Nanobody swaps against a bacterial RelE/ParE family toxin

Target, a type II toxin-antitoxin system RelE/ParE family toxin: MHFKDSKAQLFWLSLGSKQGLYPGIARILMRKLRMLDAARQLYDLREPPGNKFKALHGDRRGQFSIRVNAQYRICFNWSEEGARNIEVLDYHH

Starting nanobody (VHH): QVQLQESGGGLVQPGGSLRLSCAASGSISSFTILGWYRQPPGKQREWVATILSSGSTYYADSVKGRFAISRDNAKNTVYLQMNDLKPEDTAVYYCNARGPRIMSWGQGTQVTVSS

Backbone model:
């Protein structure tokens, strides 16, 4: 997996042990990142349905996302090597 | 399935050094992420260091400048050189190897730093 988001990269490299990087969502986020790492094809990410897998539009055209919770999503590009340019986005402040 | 076995732990005085080894039962060249973790007494396991297949290294703030992670693909071994050890470094140290759809943990080796 390739990360654009250095905070998400550090969290991934630590196996989610740096929980203070993502307070309250560390376990869920780690699970979603593992799904992203394990996917063989883009559309594997439609399962489970709670991923709310979708293609992005506008400034993020050509990117995709999966849901972490009501507030956070993981955004990424897809390539032959899997997920690239991974970012963890906060839709609320 | 790759099995990991740590060695090199022991009792050491503050300021001392230890080198931990993590021997793999097979090739480690297929793992993209190799790491060391530790579990201090009564605490949760915490990340210590990571080495990528590219050779890039990353460290927890608490060990930067004192610990060095390395690998030897020919020997299928990951190392953790620990210098300037402190009582707070007392823990069981685990190695971990990750690749696509695979992950292995070692059994752990005890490091005790007594004042």
């Amino acid at each position: 997996m390739h990360f654009k988001d250095s905070k998400a990269q550090l969290f991934w490299l630590s196996l989610g042990s740096k929980q203070g990087l993502y307070p309250g969502i560390a376990r869920i986020l780690m699970r979603k990142l593992r799904m992203l790492d394990a996917a063989r094809q883009l559309y594997d990410l439609r399962e489970p349905p709670g991923n709310k897998f979708k293609a992005l539009h506008g400034d993020r055209r050509g990117q995709f996302s999966i849901r972490v919770n009501a507030q956070y999503r993981i955004c990424f590009n897809w390539s032959e090597e899997g997920a690239r340019n991974i970012e963890v986005l906060d839709y609320h402040h | 399935q790759v099995q990991l076995q740590e060695s090199g732990g022991g009792l050491v005085q503050p300021g001392g050094s230890l080198r931990l080894s993590c021997a793999a039962s097979g090739s480690i060249s297929s793992f993209t992420i190799l790491g060391w973790y530790r579990q201090p007494p009564g605490k949760q396991r915490e990340w210590v260091a990571t080495i990528l297949s590219s050779g890039s290294t990353y460290y927890a703030d608490s060990v930067k400048g004192r610990f060095a992670i390395s690998r030897d693909n020919a020997k299928n071994t990951v190392y953790l050189q620990m210098n300037d050890l402190k009582p707070e470094d007392t823990a069981v140290y685990y190695c971990n190897a990750r690749g696509p759809r695979i992950m292995s943990w070692g059994q752990g080796t005890q490091v005790t730093v007594s004042s």

The site centered on the target's helical L10, W12, L13 and S14, the loop residues L15 and K18, and a second patch around A38 and R40. The starting binder met it with all three CDRs and with framework residues Y37, W47 and W105. Numbering is sequential along each chain and follows no antibody scheme. All complexes were modeled, so the structures and binding outcomes are predictions rather than measurements. Each step was compared with the baseline, the best design up to that point.

M103V, in the binder's CDR3, was predicted to bind better. The methionine had rested against target L15, whereas the shorter valine made no lasting contact. The pose shifted: binder Y58 moved from target L13 to L10 and binder R98 packed against L13, while binder I33 left target W12 and binder T50 lost its hydrogen bond to the L13 backbone. These mixed changes did not clearly explain the gain. The swap entered the baseline.

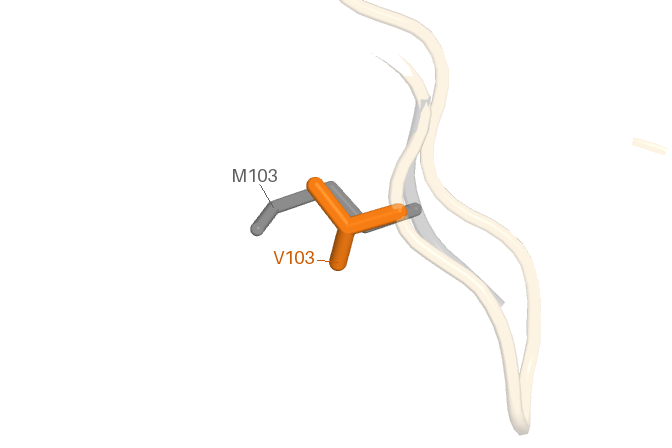
M103V, with the old binder laid onto the new pose and no target residue near enough to draw; in close-ups the old side chain is gray, the new one orange and target residues blue. Throughout, dashed lines are the polar contacts of just the one model drawn; the text counts only contacts that most of the models share.

Y59D, in CDR2, left predicted binding about the same. Tyrosine and aspartate both hydrogen bonded to target K18 through the binder's backbone, which probably made the side chain a minor matter. The baseline kept Y59.

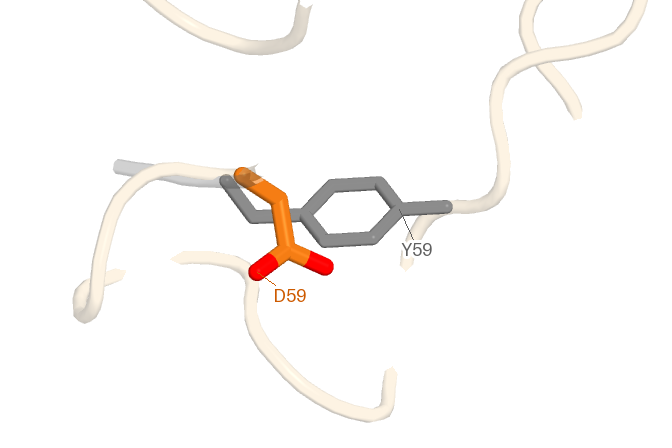
Y59D, with no target residue close enough to draw.

R101I, in CDR3, also had a neutral predicted effect and was not kept. In this pose the arginine formed a salt bridge with target E81, and isoleucine simply lay against that residue. The charge pair was apparently dispensable.

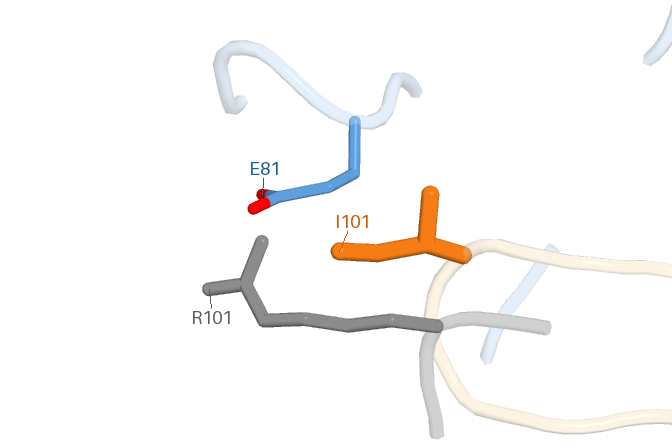
R101I beside target E81.

Y58R, in CDR2, brought a large predicted loss. The tyrosine had packed against target L10, and with arginine the binder could not be placed reliably. A flexible, charged side chain was probably a poor substitute for a ring against leucine.

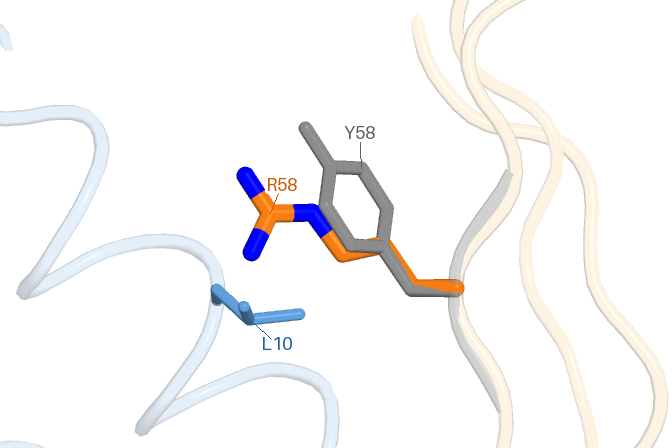
Y58R and target L10, with the variant laid onto the earlier pose.

R98K, in CDR3, was predicted to bind far worse. The arginine had lain against target L13, but the lysine variant yielded no dependable model of the complex. Positive charge alone was therefore not enough, and lysine may have lacked the flat surface that arginine's guanidinium group can offer for packing.

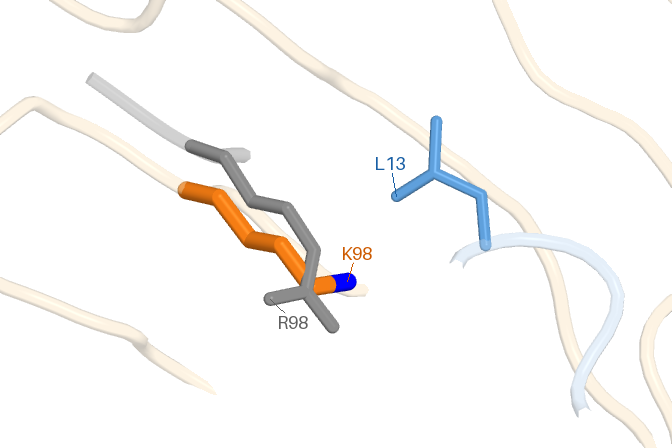
R98K near target L13.

Y59H made no appreciable difference to predicted binding. The backbone hydrogen bond to target K18 faded to a glancing contact. Together with the aspartate result, this suggested that little depended on position 59, and the baseline stood.

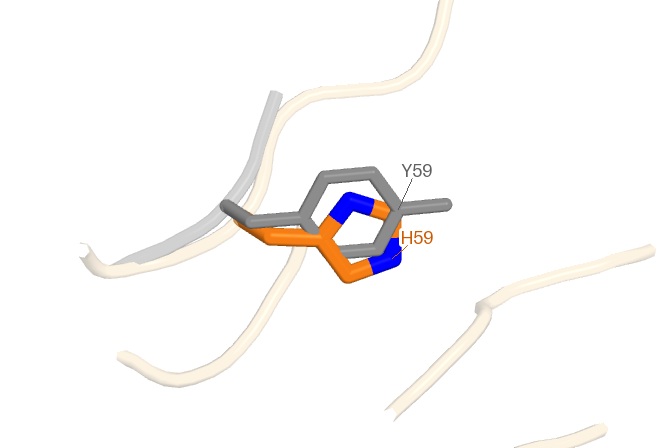
Y59H, with no target residue within drawing range.

T50P, in CDR2, was predicted to destabilize the complex severely. The threonine only grazed target L13 in this baseline, yet the proline variant had no trustworthy pose. Lost contact hardly explained that. Proline lacks both the hydroxyl and a backbone NH, and may have distorted the binder's strand.

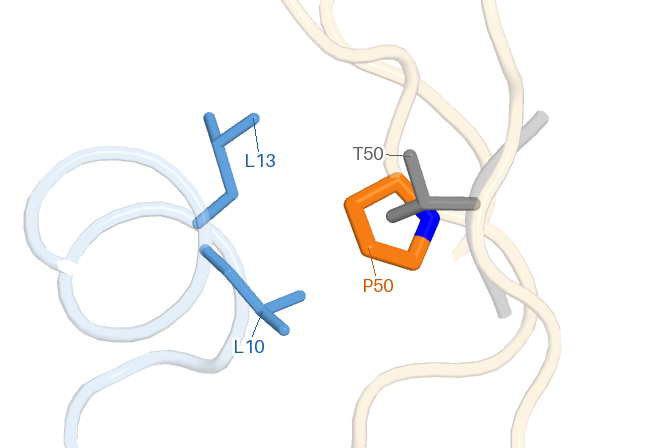
T50P with target L10 and L13.

For R101Y, the predicted effect was strongly negative. The arginine's salt bridge to target E81 was removed, and no reliable placement emerged. Since isoleucine had given up the same bridge harmlessly, the bulky, rigid ring was the likelier problem.

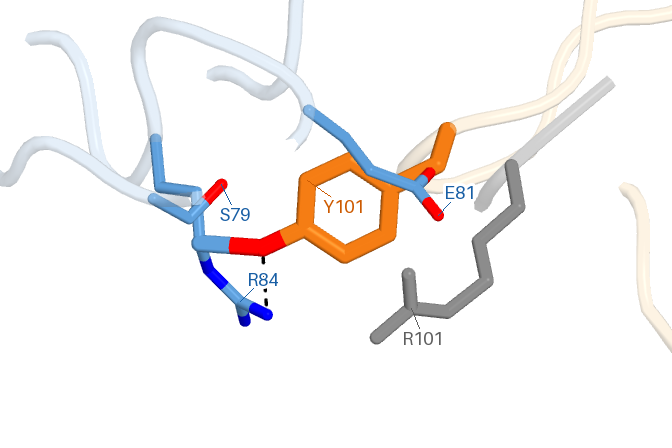
R101Y among target S79, E81 and R84.

R98Y was predicted to bind far better. Where arginine had packed against target L13, tyrosine nestled against target W12, L15 and R34 and hydrogen bonded to target D37. An aromatic ring with a polar tip plausibly suited this spot, where hydrophobic side chains bordered a carboxylate.

The pose moved as well. Binder I33 traded target L13 for W12 and L15, binder Y37 switched its hydrogen bond from the backbone of target L13 to that of S14, and binder Y58 left target L10. The baseline became M103V+R98Y.

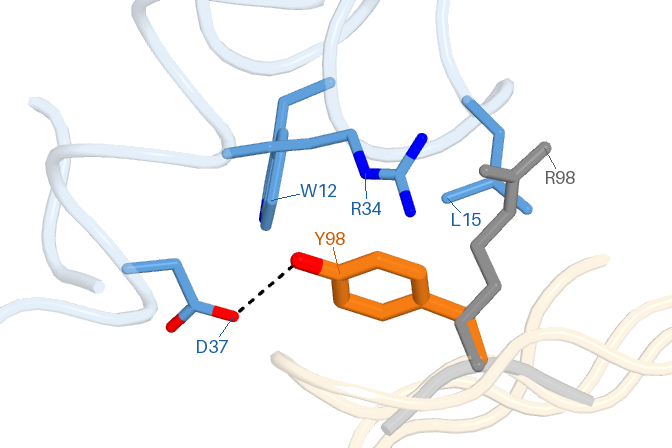
R98Y with target W12, L15, R34 and D37, the old binder laid onto the new pose.

With S54T, in CDR2, predicted binding was essentially unchanged. Neither serine nor threonine held a contact with the target, so the added methyl group had nothing evident to contribute. The swap was not carried forward.

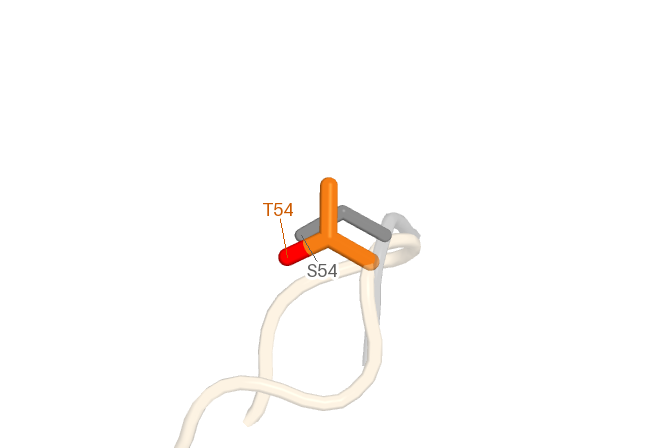
S54T, with no target residue near enough to show.

I33Y, in CDR1, gave a large predicted loss. Isoleucine had fitted against target W12 and L15, whereas tyrosine lay on L13 in a shifted pose. Binder Y37 left target S14 to hydrogen bond with the L13 backbone, and binder T50 lost its own bond to that backbone. New packing of binder W47 on target L13 and binder Y58 on target L10 did not compensate. The ring was probably too large for the isoleucine's space.

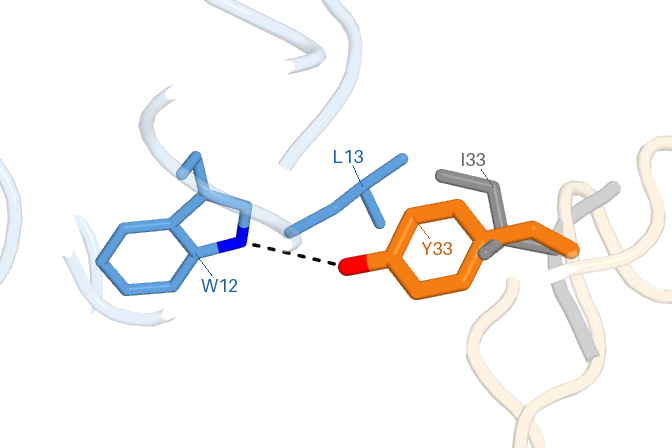
I33Y with target W12 and L13, the old binder laid onto the new pose.

L52W, in CDR2, was predicted to bind much worse. Leucine had packed against target L13, while tryptophan reached to target S6 and L10 instead. Binder I33 lost target L15, and binder Y37 lost both its packing and its hydrogen bond at target S14. Giving up the leucine-to-leucine fit seemed to loosen the center of the interface.

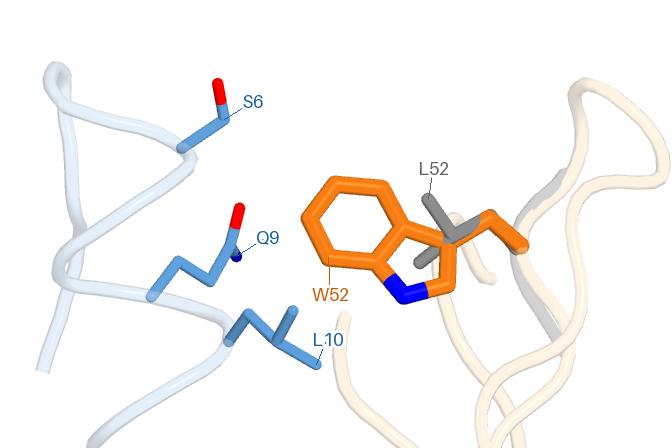
L52W with target S6, Q9 and L10, the old binder laid onto the new pose.

The predicted effect of P100M, in CDR3, was negative. Proline had sat against target D37 and A38, and methionine kept no regular contact, although binder R101 gained packing on A38. The compact proline ring may have both filled this spot and steadied the loop.

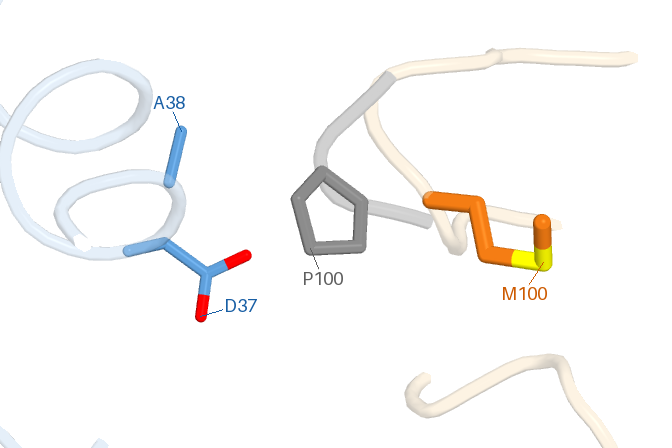
P100M beside target D37 and A38.

R101E was predicted to destabilize the complex greatly. In the current pose, arginine hydrogen bonded to the backbone of target A38, close to the like charge of target R40. Glutamate might have been expected to pair with R40, but it held no contact at all. Binder P100 also lost target D37, while binder Y37 picked up target S17. Glutamate cannot donate a hydrogen bond to a backbone carbonyl, which may have mattered here, though isoleucine cannot either and had been tolerated in the earlier pose.

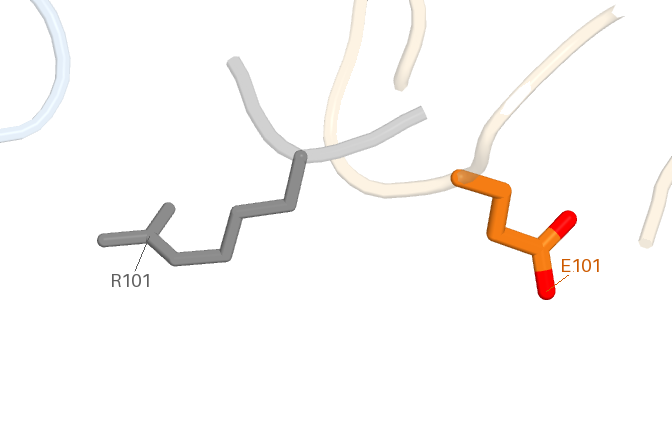
R101E, with the old binder laid onto the new pose and no target residue close enough to draw.

P100Y produced a predicted loss. Like methionine, tyrosine failed to keep proline's packing on target D37 and A38. Binder R101 also lost its hydrogen bond to the A38 backbone and moved away from target R40. This again suggested that proline's shape counted for more than added hydrophobic surface.

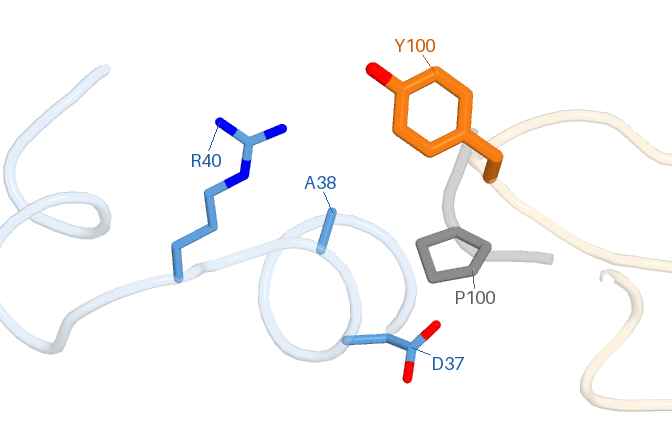
P100Y with target D37, A38 and R40.

I33L was predicted to bind about as well as the baseline, which remained in place. Leucine preserved isoleucine's packing against target W12 and L15. Binder W47 gained a hydrogen bond to the backbone of target L13, while binder L52 lost its contact with that residue. An aliphatic side chain of the same size appeared to serve equally well.

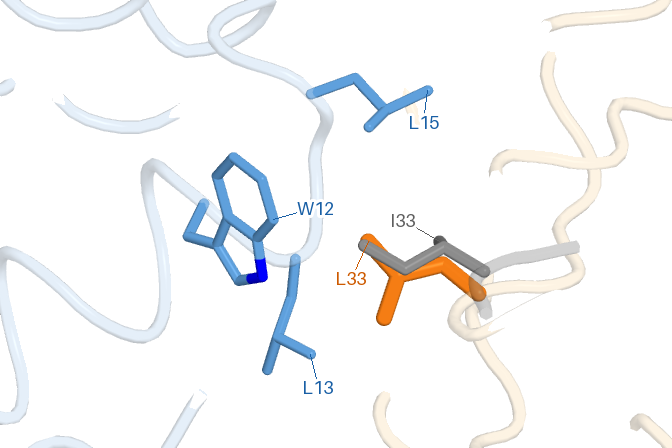
I33L with target W12, L13 and L15.

I33W led to a large predicted loss. Isoleucine's fit against target W12 and L15 gave way to a complex that could not be modeled with confidence. With leucine tolerated and both aromatics disfavored, limited room was the simplest inference.

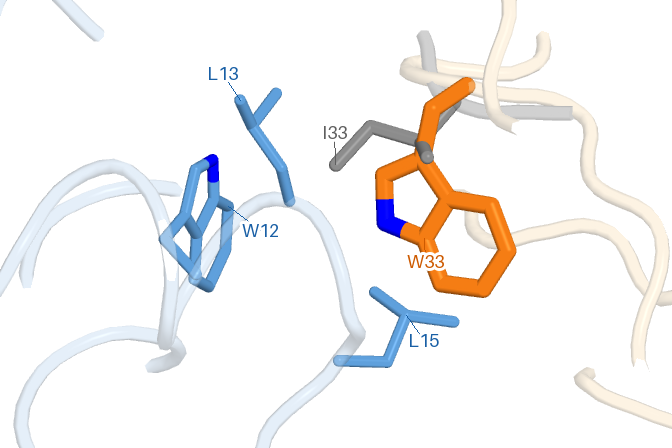
I33W with target W12, L13 and L15, the variant laid onto the earlier pose.

T50A was predicted to bind worse. In this baseline the threonine hydrogen bonded to the backbone of target L13, which alanine only brushed. Binder I33 also came off target L15, and binder Y37 stopped packing on target S14. The hydroxyl probably helped hold the binder in register, and alanine may have cost less than proline had because it was easier on the strand.

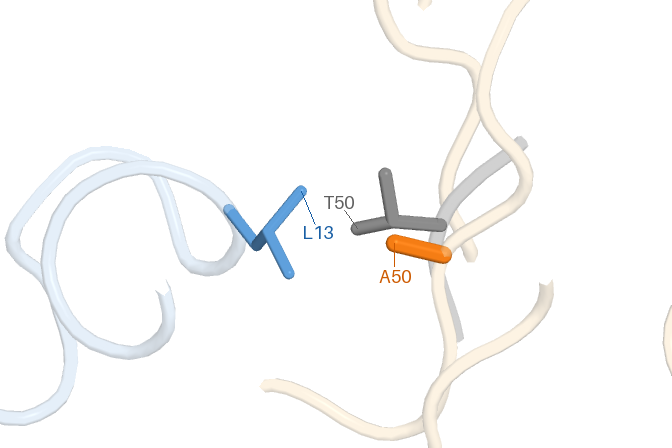
T50A next to target L13.

For L52A, the predicted effect was sharply negative. Alanine was too short to keep leucine's contact with target L13, and binder I33 again lost target L15. As tryptophan had also fared badly, the position seemed to need a medium-sized hydrophobic side chain.

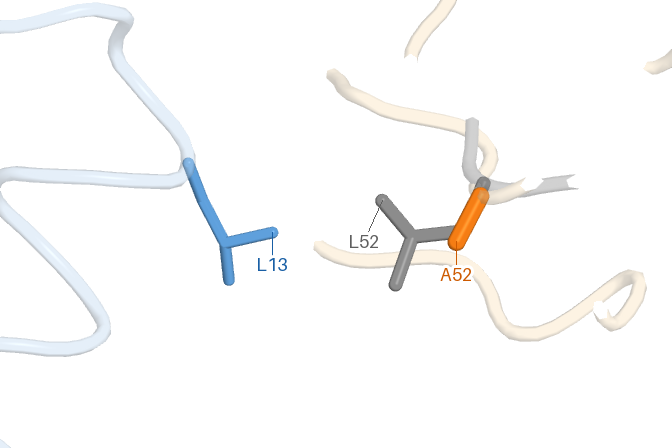
L52A near target L13.

The best design overall was M103V+R98Y. It was predicted to bind far better than the start, with moderate confidence in its modeled interface.

Final nanobody: QVQLQESGGGLVQPGGSLRLSCAASGSISSFTILGWYRQPPGKQREWVATILSSGSTYYADSVKGRFAISRDNAKNTVYLQMNDLKPEDTAVYYCNAYGPRIVSWGQGTQVTVSS

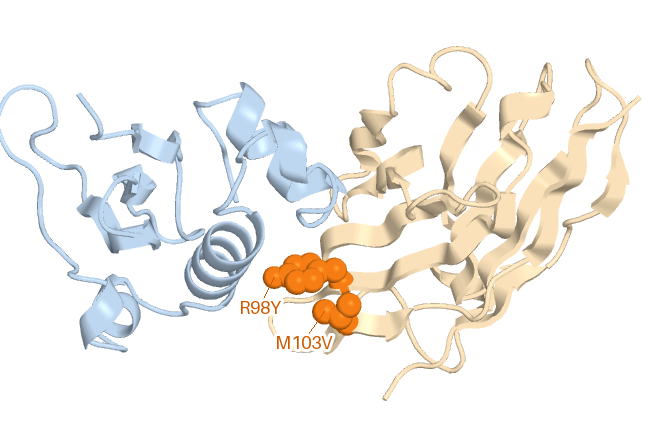
The whole final complex, with the target in pale blue, the binder in pale orange and the side chains that differ from the start as orange spheres.

For this target, the predictions favored a binder with tyrosine at 98, packed against target W12, L15 and R34 and hydrogen bonded to target D37. They also favored medium aliphatic side chains nearby: isoleucine or leucine at 33 against target W12 and L15, and leucine at 52 against target L13, which binder Y58 also covered. Binder T50 and Y37 supplied hydrogen bonds to the target backbone at L13 and S14, and binder W47 lay across target L10, S14 and K18, although Y37 and W47 were never varied. At the second patch, the preference was for proline at 100 against target D37 and A38, with binder R101 bonding to the A38 backbone. Valine was favored over methionine at 103, while 54 and 59 tolerated the swaps tried.

The predictions argued against aromatics at 33, a much larger or smaller residue at 52, alanine or proline at 50, arginine at 58, lysine at 98, methionine or tyrosine at 100, and tyrosine or glutamate at 101.